A phenylalanine at the end of a β-strand was the landmark of this site, set among a sheet, loops and an acidic helix. The target was a DUF2004 domain-containing protein from Clostridia, and the binder was a helical miniprotein of 63 residues.

Target sequence: MSFYARVFSMAEDYPSRFAICDELLEAGFEFSTFPGKFDEDFDEKDWKYLMLEYDPNHEPIRIERNVKGVDTIFEEEQEEFLEVLKELPYSKEQKKAIEIVKNMVQIYALDIDEDITEEGWDFLETLLDFIADATDGYVQIDEEGIYDKEGELLIEME

Starting binder: MLTIKERRDKDFLDWGWEKLVEKLRKKGFSDEEIEEIYNIVKEYVENGDPGAAFAYLFRLLTQ

Structure prediction before any mutation:
């Protein structure tokens, strides 16, 4: 069983796969990647996929980068979030969340196994914070909601 | 007909499979062994457990 954590990125800038790895290494984590760090395509621009194994006994975290106007999944997921948000009670928080989803230009979708360890959560938090900082983004976590840039829950949603 | 999650899982496998094949051949896996591995991975993904499939793949690549 898995859930998604996402970053809704307001900027077109994006971190390279190496930049993500460097951040995780600087935080003290050990992990494996797919593609491999020494593969010729690891340093490609406009990467779409990165898989990170933080613990060989647990399922890896899978990152998919969806770009507005490039990936039809972007527009479809954008519309699904807008539909859910528009059904929520009217509020300043709901309006802000709708503006985030309307104006985002990238989605980072992280597929997370529910059996994630406590160290895995630390790994994930570092990863999400870095991507959000690098892309002027907002973190969304399934069954929790959308967080503001300070890490506080902006709006609860499933 | 596929959910967004199912599409993401399928697209990831389709994207990664050729890269995996190249790595498996370099490790000495035969075409028959690679086909068997594909069928295992595909079955996991189709049964709604892509995480297990990708964990299995990591094990093969690190041996």
């Amino acid at each position: 069983m898995s859930f998604y954590a996402r970053v809704f990125s307001m900027a077109e800038d994006y971190p390279s796969r190496f930049a993500i790895c460097d951040e995780l290494l600087e935080a003290g984590f050990e992990f494996s990647t797919f593609p491999g760090k020494f593969d010729e395509d690891f340093d490609e621009k406009d990467w779409k996929y990165l898989m990170l194994e933080y613990d060989p006994n647990h399922e890896p975290i899978r990152i998919e980068r969806n770009v507005k106007g490039v990936d039809t999944i972007f527009e479809e997921e954008q519309e699904e979030f807008l539909e859910v948000l528009k059904e929520l009670p009217y509020s300043k928080e709901q309006k802000k969340a709708i503006e985030i989803v309307k104006n985002m230009v990238q989605i980072y979708a992280l597929d997370i196994d529910e059996d994630i360890t406590e160290e895995g959560w630390d790994f994930l938090e570092t990863l999400l914070d870095f991507i959000a900082d690098a892309t002027d983004g907002y973190v969304q976590i399934d069954e929790e909601g959308i967080y503001d840039k300070e890490g506080e829950l902006l709006i609860e949603m499933e | 007909m596929l959910t967004i999650k199912e599409r993401r899982d399928k697209d990831f496998l389709d994207w990664g499979w050729e890269k995996l094949v190249e790595k498996l051949r370099k490790k000495g896996f035969s075409d028959e062994e690679i086909e068997e591995i594909y069928n295992i991975v595909k079955e996991y993904v189709e049964n709604g457990d892509p995480g297990a499939a990708f964990a299995y793949l990591f094990r093969l690549l690190t041996q």

The binder's first helix ran from the target's acidic helix across the sheet to that landmark, Phe34, with its third helix alongside. All structures and changes in binding were predicted by computation, and none was confirmed by measurement. Each mutant was compared with the parent sequence, meaning the best design up to that point.

## Mutant 1

The replacements were Lys5 to Asp and Arg8 to His, both in the first helix. Lys5 had formed a salt bridge with target Asp111 and a hydrogen bond with Ser2. Arg8 had lain against target Tyr4, Ile73 and Ala109, bridging to Glu64 and Glu77 and hydrogen-bonding to Asn66.

The pair was predicted to disfavor binding. Asp5 touched only target Tyr4, while His8 hydrogen-bonded to the glutamates but missed Asn66 and Ala109. Losing positive charge beside acidic partners was the likely cost.

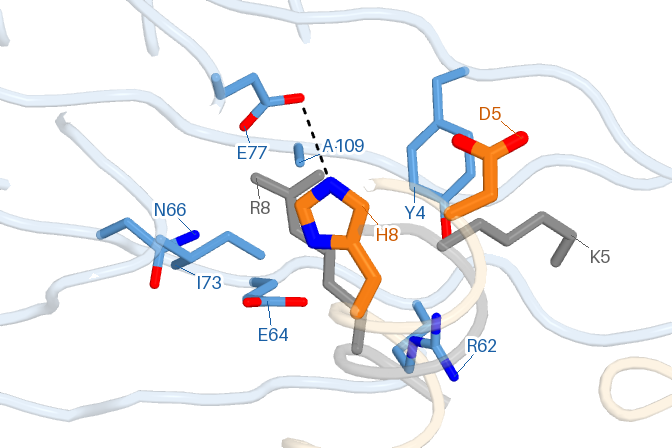
Arg8 to His and Lys5 to Asp near target Tyr4, Glu64 and Glu77, with old side chains gray, new ones orange and target residues blue. These views use one predicted model apiece and draw its polar contacts as dashes; a bond that most other predictions lack is treated as absent in the text.

## Mutant 2

Consider Leu57 to Met and Thr62 to Ile, in the third helix. Neither original residue had steady contact with the target.

Predicted affinity was raised, and both replacements entered the parent sequence. Met57 still made no lasting contact, and Ile62 only grazed target Ser32 and Glu53. These contacts hardly explained the gain, although isoleucine may suit a helix better than threonine.

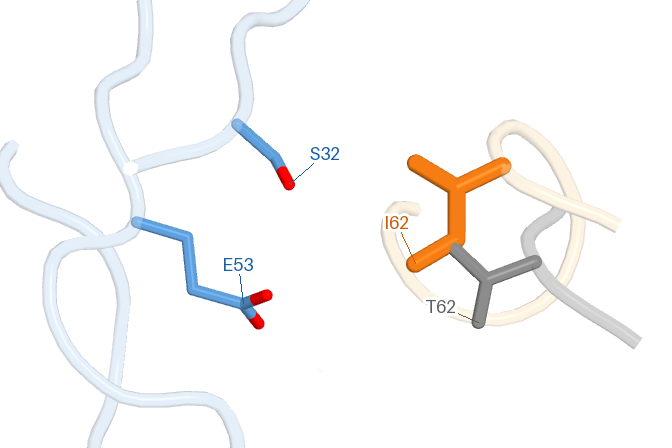
Thr62 to Ile beside target Ser32 and Glu53.

## Mutant 3

Lys5 to Arg was paired with Gly51 to Asp. Lys5 had bridged to target Asp111, while Gly51, in the third helix, had brushed target Glu59 and Arg62.

Computed affinity declined from that of the parent sequence. Arg5 preserved the lysine's bonds. Asp51 gained a salt bridge with target Arg62 but sat near Glu59, Asp111 and Asp113, whose repulsion may have outweighed it.

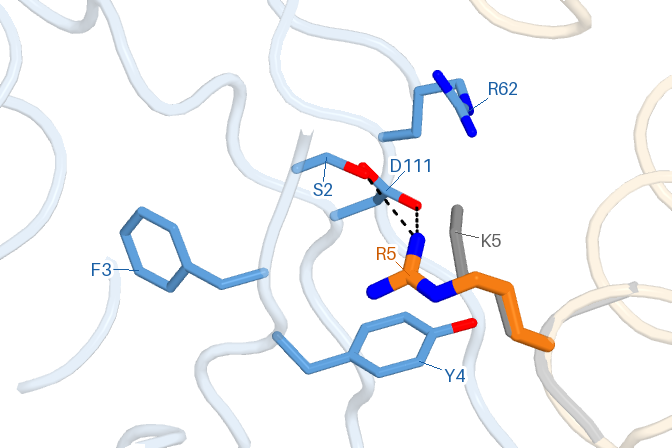
Lys5 to Arg among target Ser2, Tyr4, Arg62 and Asp111.

## Mutant 4

Here Lys5 to Arg accompanied Lys19 to Asp. Farther along the first helix, Lys19 had rested on target Phe34 and formed a salt bridge with Asp41.

The computed outcome was negative for binding. Arg5 again kept its bonds, whereas Asp19 faced the like charges of target Asp39 and Asp41. That reversal was a plausible cause, though Arg5, common to mutants 3 and 4, could have contributed.

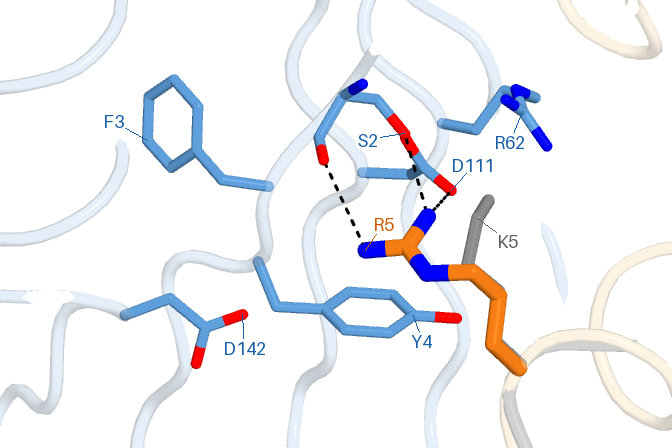
Lys5 to Arg with target Ser2, Tyr4, Asp111 and Asp142.

## Mutant 5

This mutant combined Arg8 to Asp with Trp15 to Phe. Arg8 had paired with target Glu64 and Glu77, and Trp15, in the first helix, had covered target Phe34, Pro35 and Tyr49.

The combination was predicted to be strongly affinity-reducing. No reliable bound arrangement emerged, so new contacts could not be assigned. An acid between glutamates and a smaller aromatic ring were both possible liabilities.

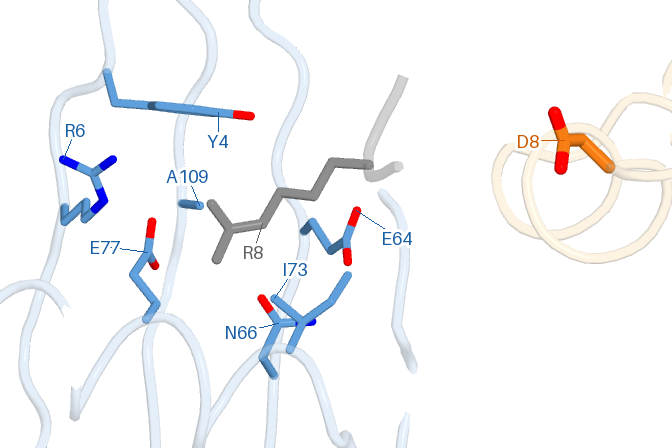
Arg8 to Asp, overlaid on the parent sequence's pose, near target Tyr4, Glu64 and Glu77.

## Mutant 6

Phe12 to Tyr and Phe54 to Tyr each added a hydroxyl over the sheet. Both rings had touched target Met51 and Arg62, and Phe12 had also reached Tyr49 and Ile63.

Modelled affinity decreased sharply. Tyr12 hydrogen-bonded to the backbone of target Leu50 and Ile63 but left Met51, while Tyr54 kept the old contacts without gaining a bond. Burying hydroxyls may have cost more than the new bonds repaid.

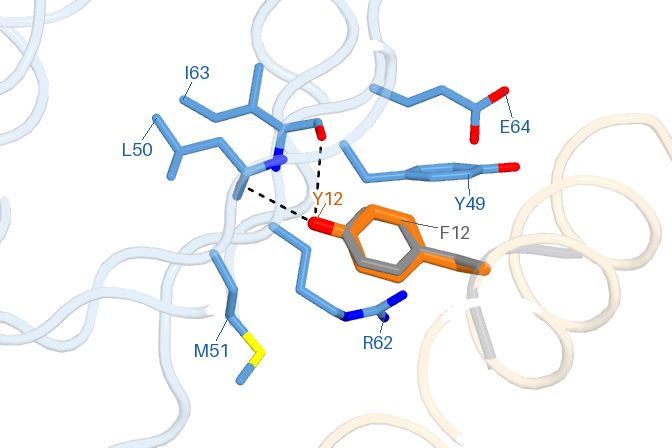
Phe12 to Tyr over target Tyr49, Leu50, Met51 and Ile63.

## Mutant 7

Arg8 to Tyr and Asp9 to Asn neutralized neighboring charges. Arg8 had bridged to target Glu64 and Glu77, and Asp9 to target Arg62.

These replacements were expected to disfavor binding heavily. Tyr8 retained much of the packing and hydrogen-bonded to target Glu77, as Asn9 did to Arg62. Binder Lys5 switched from target Ser2 and Asp111 to Asp142. Hydrogen bonds apparently could not stand in for the salt bridges.

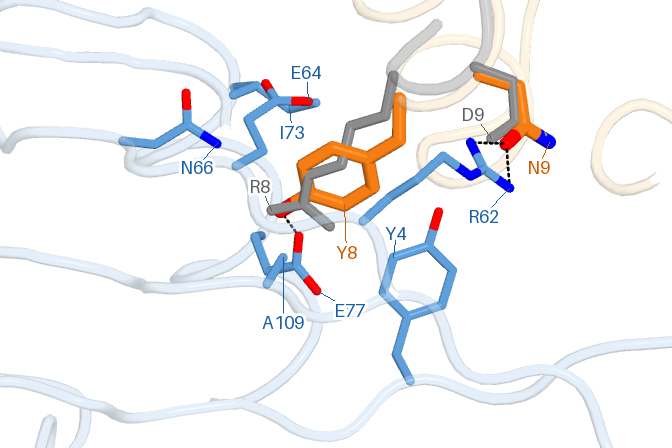
Arg8 to Tyr and Asp9 to Asn near target Arg62, Glu64 and Glu77.

## Mutant 8

Next came Arg8 to Lys with Phe58 to Glu. Arg8 had engaged the target's glutamates and Asn66. Phe58, in the third helix, had spanned target Ser32, Thr33, Phe34, Met51, Glu53 and Pro60.

Predicted affinity was greatly lowered, and the binder could not be placed with confidence. Lysine lacks arginine's broad hydrogen-bonding tip, and Glu58 would bring an acid to a partly greasy patch beside target Glu53. Either could have been responsible.

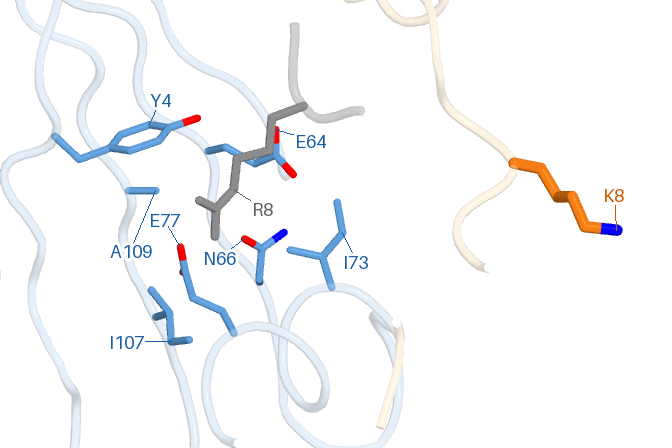
Arg8 to Lys, superimposed on the parent sequence's pose, near target Glu64, Asn66 and Glu77.

## Mutant 9

Phe12 to His was joined by Leu61 to Tyr. Phe12 had contacted target Tyr49, Met51, Arg62 and Ile63, while Leu61, near the end of the third helix, had leaned on target Phe34.

Computed affinity improved, and this mutant became the parent sequence. His12 kept only target Tyr49 and Met51. Tyr61 lay against target Phe34 and Pro35 and hydrogen-bonded to Asp39 and the Gly36 backbone. Binder Arg59 also gained a bond to the backbone of target Pro56. Tyrosine's reach into the loop offered a reasonable explanation, but it was not tested alone.

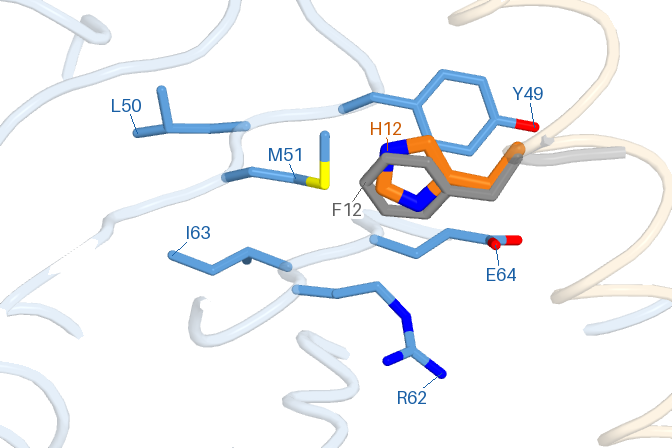
Phe12 to His over target Tyr49, Met51, Arg62 and Ile63.

## Mutant 10

Arg8 to Ile and Asp9 to Val put branched hydrocarbons where the binder had formed salt bridges with target Glu64, Glu77 and Arg62.

The computed result was strongly negative for binding. Ile8 touched only target Glu64 and Ile73, Val9 made glancing contacts, and binder Lys5 again drifted to target Asp142. The target's charges were probably left poorly compensated.

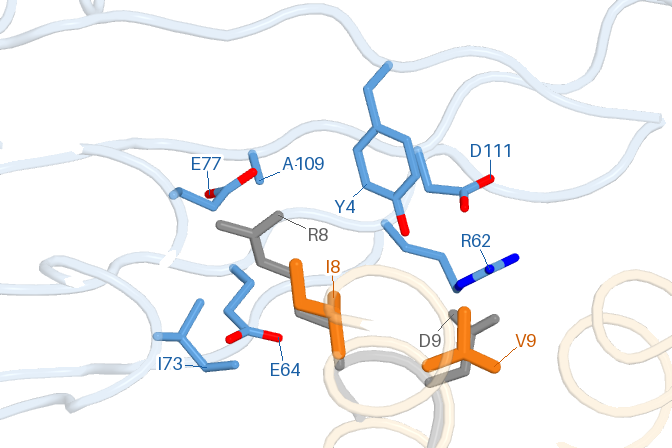
Arg8 to Ile and Asp9 to Val near target Arg62, Glu64, Ile73 and Glu77.

## Mutant 11

The replacements were Phe58 to Trp and Ile62 to Gln. Phe58 had occupied the patch around target Phe34, Met51 and Pro60, with Ile62 skimming its edge.

The pair was modelled as markedly affinity-reducing. Trp58 kept the same neighbors and hydrogen-bonded to target Glu53, and Gln62 bonded to the backbone of target Thr33. Binder Lys23 lost its bridge to target Asp39. The contacts did not account for so large a drop, though the bigger ring may have crowded the patch.

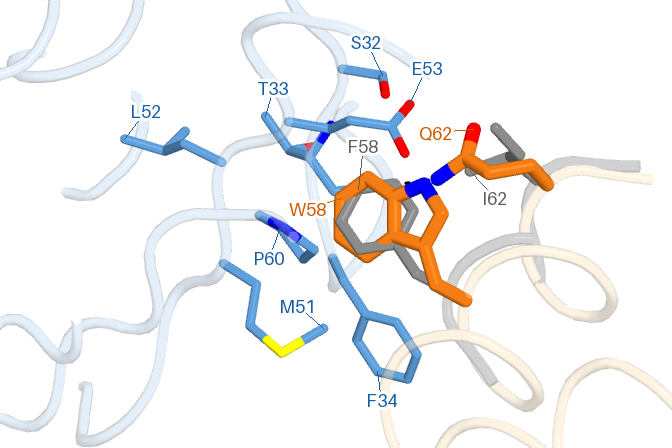
Phe58 to Trp and Ile62 to Gln beside target Thr33, Phe34, Met51 and Glu53.

## Mutant 12

His12 to Leu and Phe54 to Leu exchanged rings for aliphatic chains. His12 had touched target Tyr49 and Met51, and Phe54 target Met51 and Arg62.

Predicted affinity was roughly maintained, and the parent sequence stayed. The leucines preserved those contacts and Leu12 also reached target Arg62, although binder Asp9 lost its bridge to that arginine. Neither position seemed to require a ring, and that salt bridge appeared dispensable here.

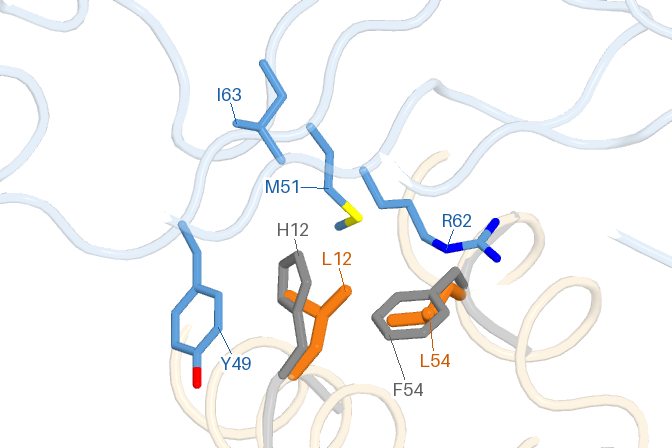
His12 to Leu and Phe54 to Leu over target Tyr49, Met51 and Arg62.

## Mutant 13

Leu20 to Tyr came with Arg59 to Gln. Leu20, in the first helix, had made marginal contact with target Phe34. Arg59, in the third, had bridged to target Glu53 while resting on Pro56 and bonding to its backbone.

The changes were predicted to disfavor binding severely. Gln59 kept only the backbone bond, and Tyr20 remained peripheral. The missing salt bridge and packing probably mattered, though Tyr20 might also have disturbed the binder's fold.

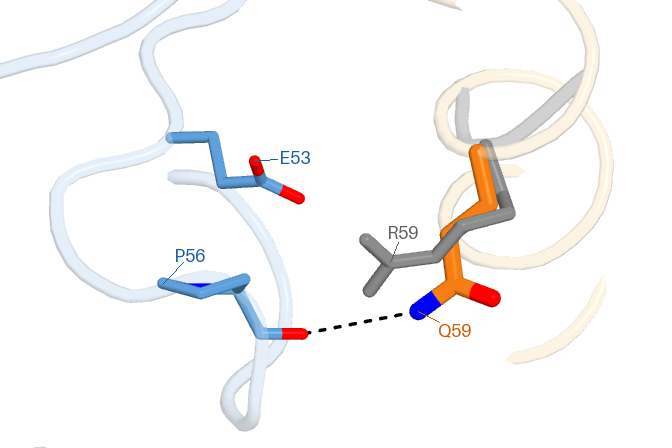
Arg59 to Gln beside target Glu53 and Pro56.

## Mutant 14

Consider Arg8 to Ile with Tyr61 to Asn. Arg8 had held target Glu64 and Glu77, and Tyr61 had reached from target Phe34 to Asp39.

Expected affinity was lowered substantially. Ile8 again made no salt bridges. Asn61 touched target Phe34 and bonded to the Thr33 backbone but fell short of the loop. The resemblance to mutant 10 cast suspicion on Ile8.

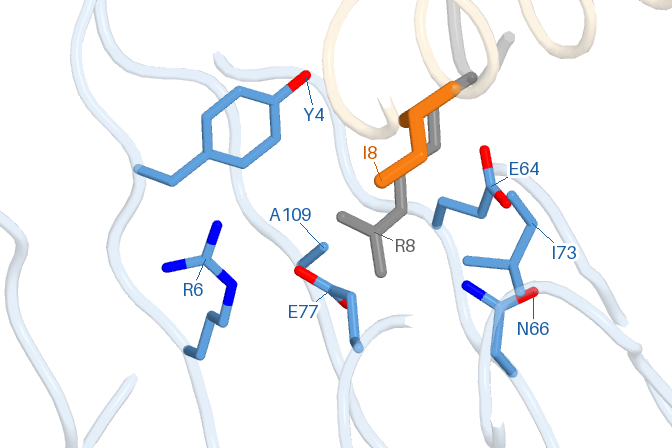
Arg8 to Ile among target Tyr4, Glu64, Ile73 and Glu77.

## Mutant 15

His12 to Phe restored the starting residue, alongside Tyr61 to Asp. His12 had lain on target Tyr49 and Met51, and Tyr61 had bonded to target Gly36 and Asp39.

Computed affinity showed no real departure from the parent sequence, which was retained. Phe12 regained target Arg62 and Ile63. Asp61 touched target Phe34 but lost the loop bonds and sat near the like charge of Asp39. Either Phe12 compensated, or those bonds mattered less than they had appeared to.

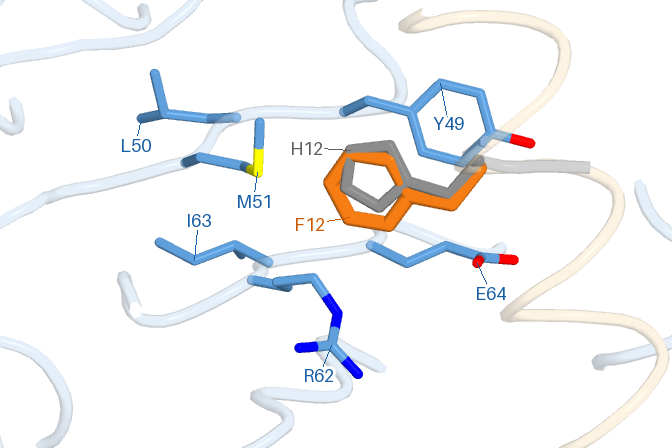
His12 to Phe over target Tyr49, Met51, Arg62 and Ile63.

## Mutant 16

Lys5 to Asn was combined with Tyr61 to Arg. Lys5 had bonded to target Ser2 and Asp111, and Tyr61 had lain along the target's Phe34 and adjoining loop.

The computed outcome was deeply negative for binding. Arg61 gained a salt bridge with target Asp39, but Asn5 touched only Tyr4. Since position 61 had accepted aspartate, the loss of Lys5 was a likely contributor, though Arg61 could not be cleared.

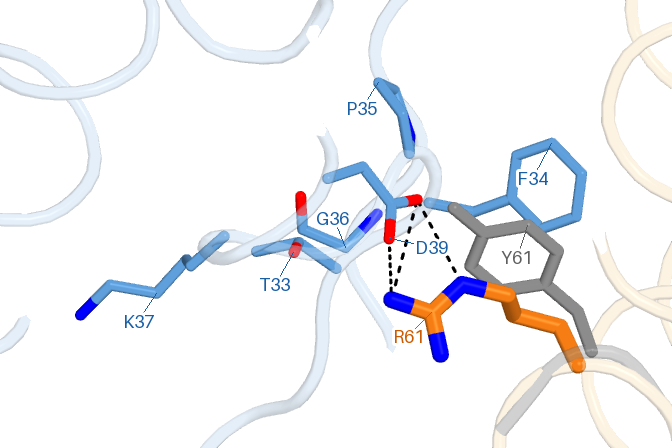
Tyr61 to Arg beside target Phe34, Pro35, Gly36 and Asp39.

## Mutant 17

Arg8 to Gln and Asp9 to Ala replaced the residues bridging to target Glu64, Glu77 and Arg62.

The pair was predicted to be affinity-reducing. Gln8 touched only target Glu64 and Ile73, Ala9 just brushed Arg62, and binder Lys5 again moved to target Asp142. The decline was milder than in mutant 10, perhaps because glutamine and alanine suit a helix better than isoleucine and valine.

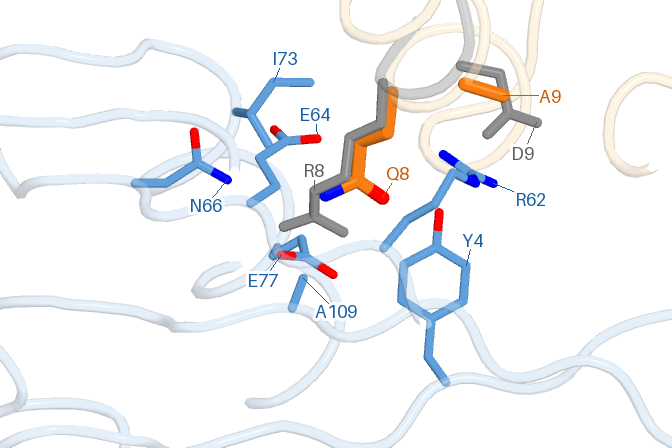
Arg8 to Gln and Asp9 to Ala near target Arg62, Glu64, Ile73 and Glu77.

## What the target wanted

The best design was mutant 9, carrying Phe12 to His, Leu57 to Met, Leu61 to Tyr and Thr62 to Ile. Its interface was confidently modelled, and its predicted binding was far better than at the start.

Final binder: MLTIKERRDKDHLDWGWEKLVEKLRKKGFSDEEIEEIYNIVKEYVENGDPGAAFAYMFRLYIQ

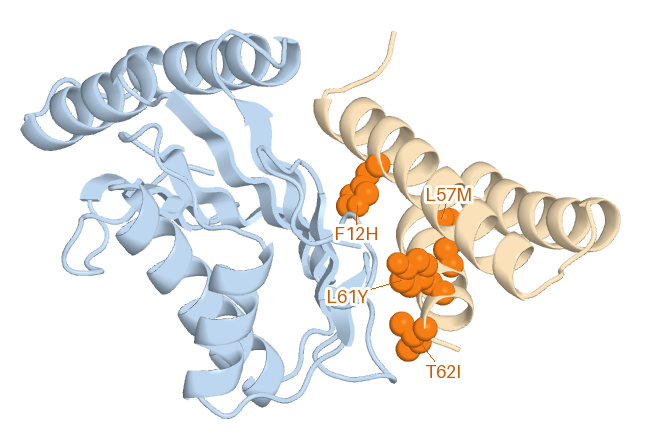
The final complex, with the target pale blue, the binder pale orange and side chains that differ from the start as orange spheres.

Because replacements came in pairs, preferences at single positions remained inferences. The predictions most consistently favored binder Arg8, reaching across target Tyr4 and Ile73 to Glu64 and Glu77, since every mutant lacking it fared worse. They also favored Lys5 by target Asp111, Lys19 by Asp41 and Arg59 by Glu53.

Over the target's Phe34, Tyr49 and Met51, the predictions favored keeping binder Trp15 and Phe58. Position 12 accepted histidine, phenylalanine or leucine, and position 54 phenylalanine or leucine. Tyr61 suited the target's loop without appearing essential, and Met57 and Ile62 were favored together for unclear reasons.

The changes to avoid, by these predictions, were removing the binder's key positive charges, placing acids at positions 5, 8, 19, 51 or 58, and putting tyrosines at both 12 and 54. New hydrogen bonds alone did not ensure better predicted binding.